Student: Which surface of the bacterial bleomycin resistance protein does this minibinder cover?

Target: MVDRHTFDGPVSGDKPTQLNQSGRNAAAGNGASPQGGFNALVPELDVSDIAASLRFWCDLLGFHIVYDRPAAGFAFLQREGAQVMLCQVNGEWVTGPLERPYGRGINFQIECSDVTVITEALNAAAWPLFRPVKESWYRIGEAESGAREFLVQDPDGYLVRFSQSIGTREVS

Starting binder: MERYRRLVERLLDENGATPEEKSAFLLFFEVALRQFFYKRERGEEPNRESFAKIFKYFGLSEEALEELFRALD

The two are predicted to dock like this:
């Protein structure tokens, strides 16, 4: 596990579990490793207001905090197999001016088991989607593979594409 | 963008919103506003329903929503 203030080295400490708005603990992190281990690629997003980003990514999208460093404005999040780090903008490792929407030219495809759980939470909170849920079928040899997907932007404009596989079907 | 931010801040103040409620509203509103202009610049039909949902969620009146729509037109 690595963040902006450490390189490839030991995990640097345990932090108290952060509570979400419902009064429940945001995650069981306790400085633990993510379920299933760390992914080989874990994006770290500069965010303008980490409290707002955590409400969105955890309360609306269903991520949980694996571990965090609140004094440093940092959190490591996981949802199913997806892992994302959020860091409050502090001027470090900035490669140029940040202007909204952040993450221009990138979208994060995140597999999920059920897009409806996520879209219902977003709709209940009146959060706008970038693209509505759409079912698509893609030709693969003699069959088609299906997915239900939608796109949403986080508070800074980072574009996320949630994708739920819905199986395969034969084509004539 | 700043013109519309000032407009909705006034509407929120008239509705008695706390600073915390204003911050939460602006978070939703600015995402919706940027998406609105993105679509309009591309010649696509902008999504006005998102504003209606946001206004209703935060308890703003239909008159307040109409004032926003007049400013966007």
């Amino acid at each position: 596990m690595v963040d902006r203030h450490t390189f490839d080295g030991p995990v640097s400490g345990d932090k108290p579990t952060q509570l979400n708005q419902s009064g429940r603990n945001a995650a069981a992190g306790n400085g633990a490793s993510p379920q299933g281990g760390f992914n080989a690629l874990v994006p770290e997003l500069d965010v303008s207001d980490i409290a707002a980003s955590l409400r969105f990514w955890c309360d609306l999208l269903g991520f949980h905090i694996v571990y965090d460093r609140p004094a440093a404005g940092f959190a490591f999040l996981q949802r199913e197999g997806a892992q994302v780090m959020l860091c409050q903008v502090n001027g470090e490792w900035v490669t140029g001016p940040l202007e909204r929407p952040y993450g221009r030219g990138i979208n994060f495809q995140i597999e999920c088991s059920d897009v409806t759980v996520i879209t219902e939470a977003l709709n209940a909170a009146a959060w706008p989607l970038f693209r509505p849920v759409k079912e698509s079928w893609y030709r693969i040899g003699e069959a088609e593979s299906g997915a239900r997907e939608f796109l949403v932007q986080d508070p800074d404009g980072y574009l996320v594409r949630f994708s739920q596989s819905i199986g395969t079907r034969e084509v004539s | 963008m700043e013109r519309y931010r000032r407009l909705v801040e006034r509407l929120l103040d008239e509705n008695g919103a706390t600073p915390e409620e204003k911050s939460a509203f602006l978070l939703f509103f600015e995402v919706a506003l940027r998406q609105f202009f993105y679509k309009r610049e591309r010649g696509e039909e902008p999504n006005r329903e998102s504003f209606a949902k946001i206004f209703k969620y935060f308890g703003l009146s239909e008159e307040a929503l109409e004032e926003l729509f007049r400013a966007l037109d």

Tutor: Mostly loops: the largely nonpolar stretch from A125 to F130, the region around Q153 and P155, and the arginines R100 and R131. The binder presents helices 2 and 3. Residues numbered 100 or above are the target's, and lower ones are the binder's unless I say otherwise. Every structure and binding outcome here is computed rather than measured.

Student: Does R34W hurt or help binding?

Tutor: It is predicted to help greatly, and becomes the best design so far. On helix 2, R34 holds its positive charge near R100. Tryptophan lies against R100, P101, D156 and G157, while E30 gains a salt bridge to R100. Less repulsion and a broader surface probably outweigh the contacts that L27 and V31 lose with P155, and F28 with A125.

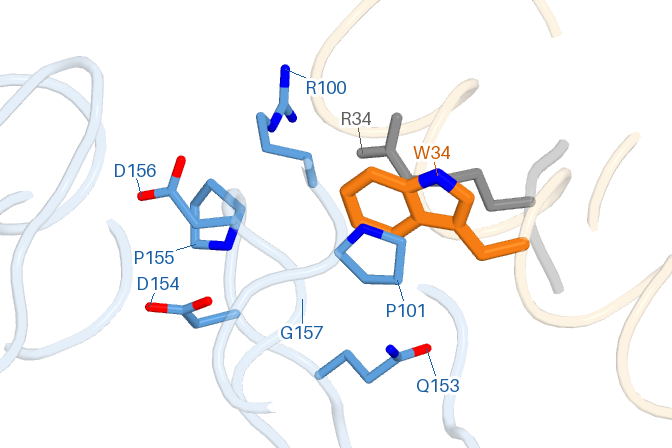
R34W near R100, P101 and D156, with the old side chain gray, the new one orange and target residues blue. Dashes in these pictures mark polar contacts in a single prediction; the text counts only contacts that most of the models share.

Student: How does F28Y with Q35I compare with that design?

Tutor: It probably matches it, so neither swap is kept. Tyrosine retains the contacts with A126 and W127 and hydrogen bonds to the A125 backbone. Isoleucine stays against F130 but trades a hydrogen bond to Q153 for contact with P128, and L27 leaves W127. Gains and losses may cancel.

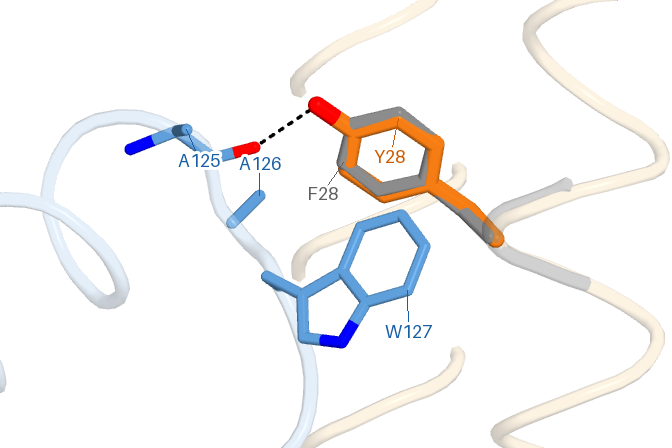
F28Y beside target A125, A126 and W127.

Student: Before I order I54W, does it hurt binding?

Tutor: Yes, predicted binding suffers badly. I54, on helix 3, only grazes A126 and P128. The tryptophan variant cannot be placed reliably on the target, so crowding by the large ring is only a guess.

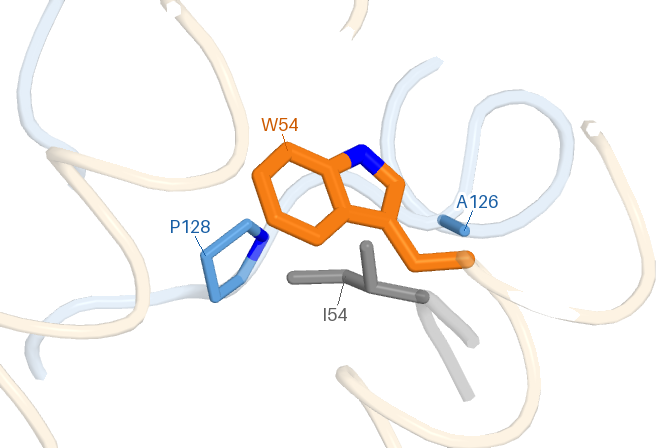
I54W beside target A126 and P128.

Student: Is K39F predicted to strengthen or weaken binding?

Tutor: To strengthen it, and the swap is carried forward. K39, on helix 2, sits near the similarly charged R131. Phenylalanine removes that charge and rests against F130, plausibly replacing repulsion with aromatic contact.

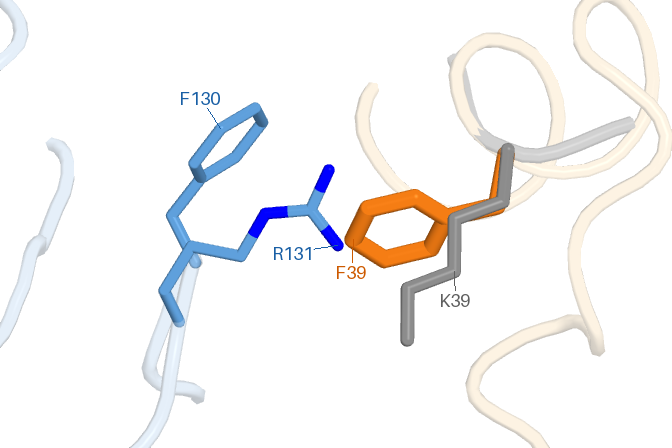
K39F beside target F130 and R131.

Student: Does F39D help or hurt?

Tutor: It hurts severely in the prediction. Aspartate forms a salt bridge with R131 but gives up F130, and I54 loses contact with P128. Covering nonpolar surface seems to matter more here than pairing charges.

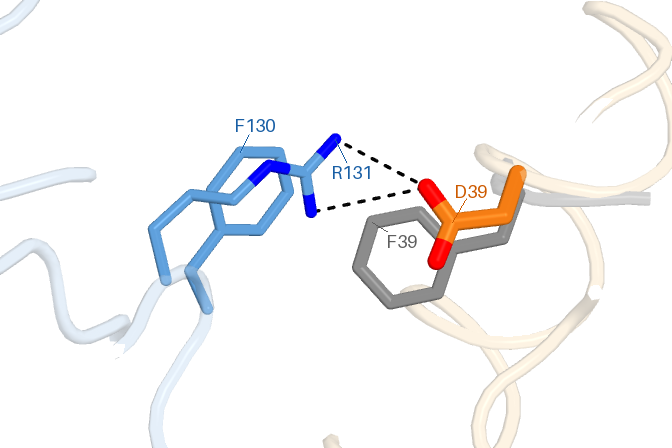
F39D beside target F130 and R131.

Student: How does V31Y fare against the best design so far?

Tutor: It probably falls far short. V31, on helix 2, nestles against W127 and P128. Tyrosine may be too large for that spot, though there is no dependable model of its complex to confirm this.

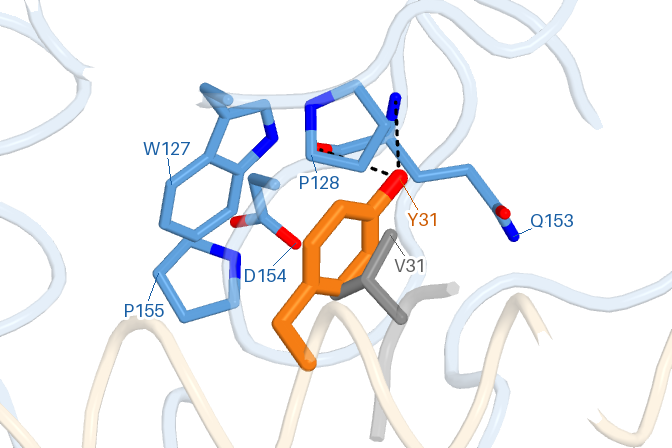
V31Y near target W127, P128 and P155.

Student: If I order E44Y, should I expect binding to suffer?

Tutor: Yes, the predicted loss is large. E44 reaches from a binder loop to form a salt bridge with R131. Tyrosine finds no stable partner on the target, and I54 slips from P128. The negative charge appears valuable here.

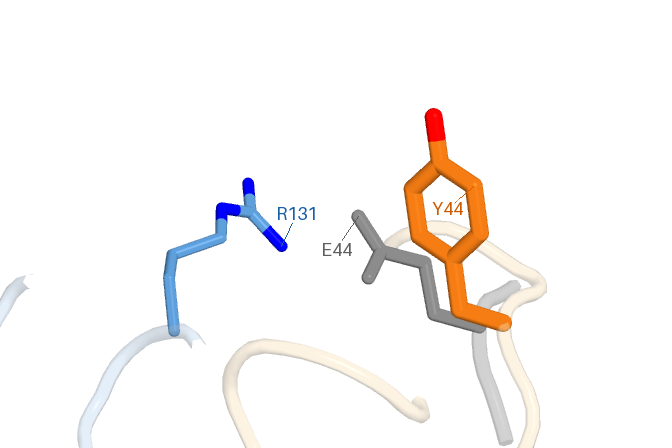
E44Y beside target R131.

Student: Is W34R expected to strengthen or weaken binding?

Tutor: To weaken it sharply. Arginine again sits near R100 and abandons P101, D156 and G157. The E30 salt bridge and the contact between I54 and P128 also go. New contacts from L27, F39 and K53 apparently cannot compensate.

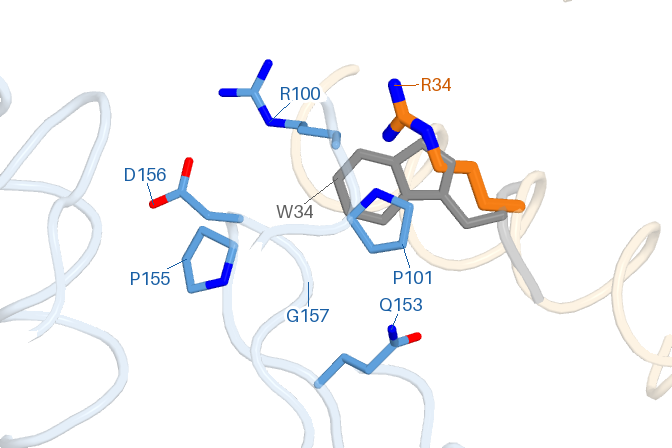
W34R near target R100, P101, D156 and G157.

Student: Does V31M hurt or help?

Tutor: It is predicted to hurt a great deal. Valine touches W127 and P128, whereas methionine yields no trustworthy bound arrangement. Together with tyrosine, this suggests that the position needs a compact side chain, and that being nonpolar is not enough.

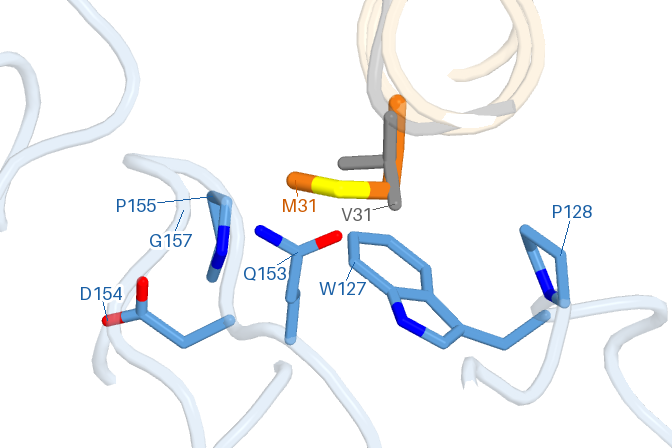
V31M near target W127, P128 and P155.

Student: How does F39H compare with the best design so far?

Tutor: It probably underperforms. Histidine hydrogen bonds to the F130 backbone in place of phenylalanine's packing, while P128 gains contact with A32 and loses it with I54. As with aspartate, a polar interaction seems a poor exchange.

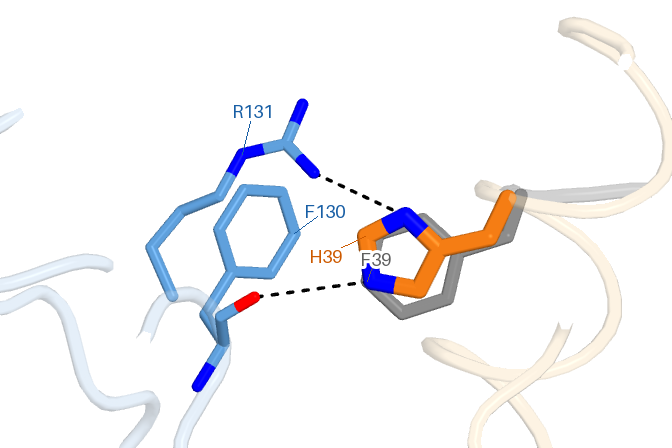
F39H beside target F130 and R131.

Student: Before Q35I goes on the order sheet, does it hurt binding?

Tutor: No, it is predicted to be essentially neutral, so Q35 stays. Isoleucine keeps F130, adds P128 and cannot hydrogen bond to Q153. Elsewhere, A32 meets P128, F39 meets R131 and I54 leaves P128. The added packing may offset the lost bond.

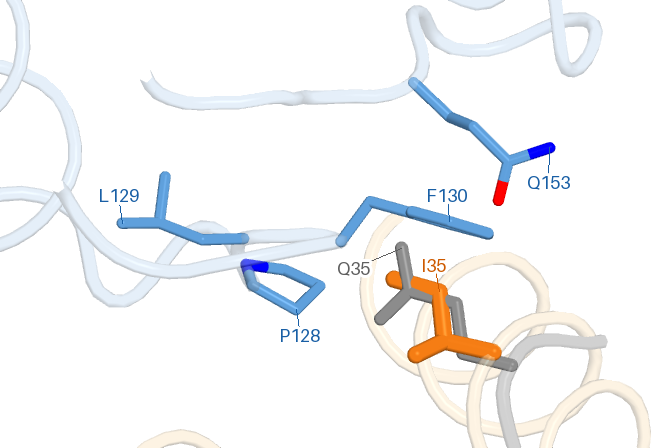
Q35I near target P128, F130 and Q153.

Student: Is F28Y alone predicted to strengthen or weaken binding?

Tutor: To strengthen it, and it joins the best design so far. The ring still touches A126 and W127 and now reaches A125, where a hydrogen bond to the backbone probably supplies the gain. The earlier neutral pairing also had Q35I and lacked F39, and the contacts don't settle why it showed no benefit.

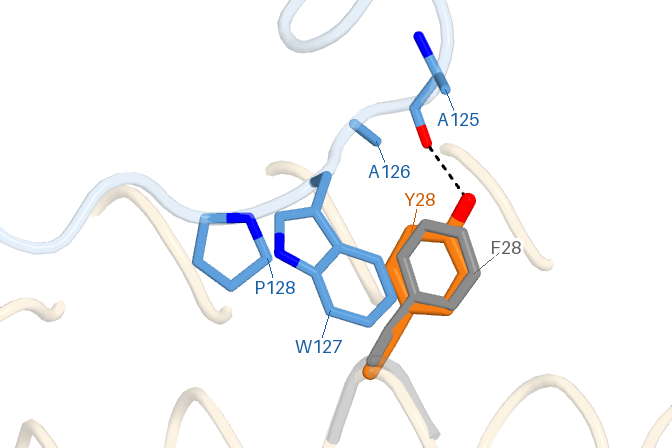
F28Y beside target A125 through P128.

Student: Does I54V help or hurt?

Tutor: It hurts predicted binding heavily. Isoleucine rests against P128 in this design, while the shorter valine merely brushes A126 and P128. That small change hardly explains so large a loss. Perhaps I54 also helps position the binder's helices.

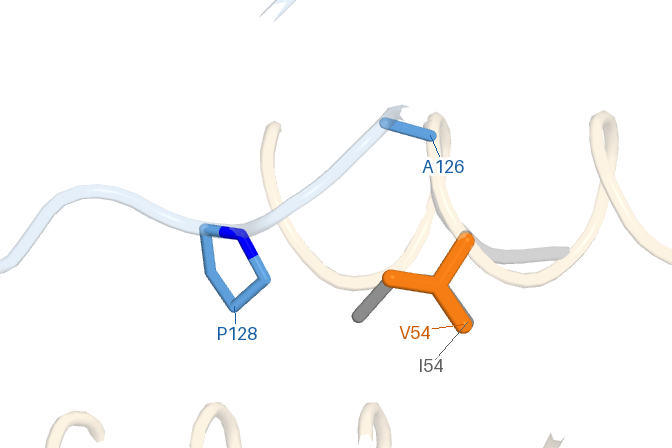
I54V beside target A126 and P128.

Student: How does Y57W measure up to the best design so far?

Tutor: It probably does worse. Y57, on helix 3, lies over A125 and A126, but tryptophan only skims A124. I54 also loses P128, although F39 gains R131. The larger ring seems to fit this patch less well.

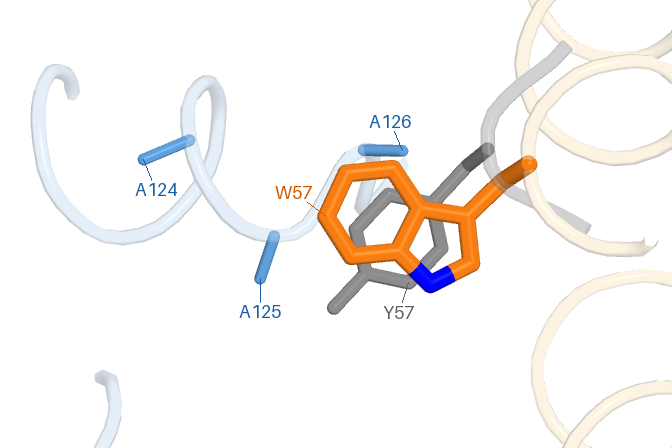
Y57W beside target A124, A125 and A126.

Student: Would ordering A32M cost me any binding?

Tutor: Yes, binding is expected to suffer. A32, on helix 2, scarcely reaches P128. Methionine makes fuller contact, but V31 loses its own with that proline. It may be displacing a useful neighbor, despite new contacts of F39 with R131 and K53 with N123.

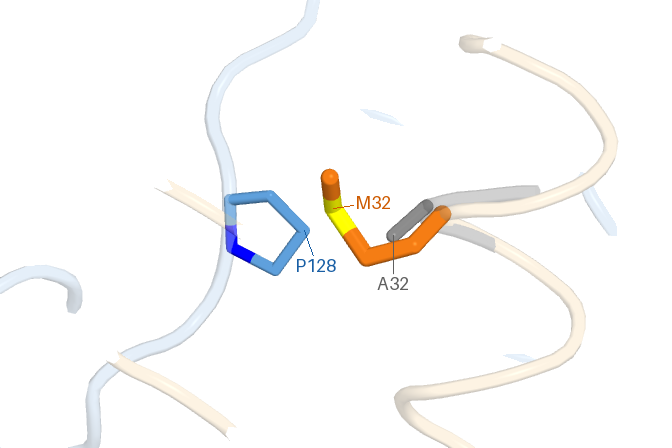
A32M beside target P128.

Student: Is A24E with Y28P predicted to strengthen or weaken binding?

Tutor: To strengthen it, and both swaps are kept. Position 24 has no lasting target contact before or after. Proline retains W127 but loses A125, A126 and the hydrogen bond. L27 gains W127 and the target's A52, while I54 leaves P128. Proline might reshape helix 2, but the contacts don't clearly explain the gain, and neither swap can be credited alone.

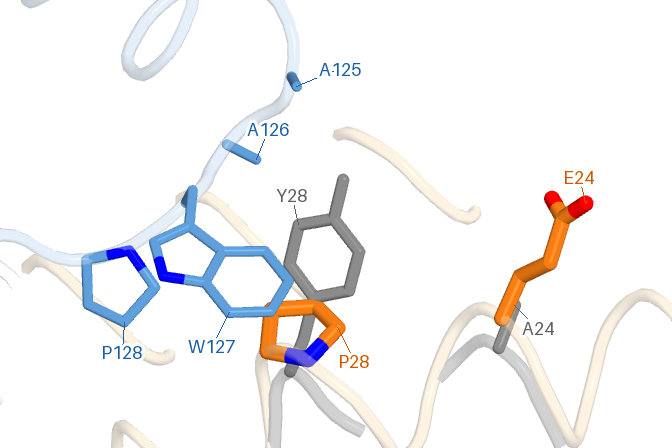
Y28P and A24E, with target A125 through P128.

Student: Which design is best overall?

Tutor: The one carrying A24E, F28P, R34W and K39F. Its predicted binding is far better than the start's, and its interface is modelled with confidence.

Sequence: MERYRRLVERLLDENGATPEEKSEFLLPFEVALWQFFYFRERGEEPNRESFAKIFKYFGLSEEALEELFRALD

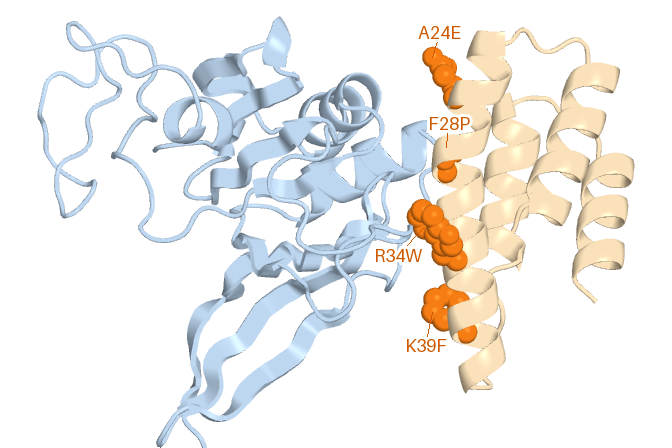
The whole complex, with the target pale blue, the binder pale orange and side chains that differ from the start as orange spheres.

Student: What does this target want from a binder?

Tutor: The predictions favor a largely nonpolar face on helix 2: tryptophan at 34 against R100, P101 and P155 to G157, compact valine at 31 against W127 and P128, and phenylalanine at 39 joining Y38 against F130. They favor glutamate at 44 for R131, and E30 similarly pairs with R100, though no variant tests it. On helix 3, they prefer isoleucine at 54 and tyrosine at 57. Position 35 accepts glutamine or isoleucine, and 28 does well with tyrosine, or better with proline accompanied by E24.

They disfavor positive charges facing the target's arginines, polar side chains at 39, extra bulk at 31, 32 or 57, and either enlarging or shortening I54.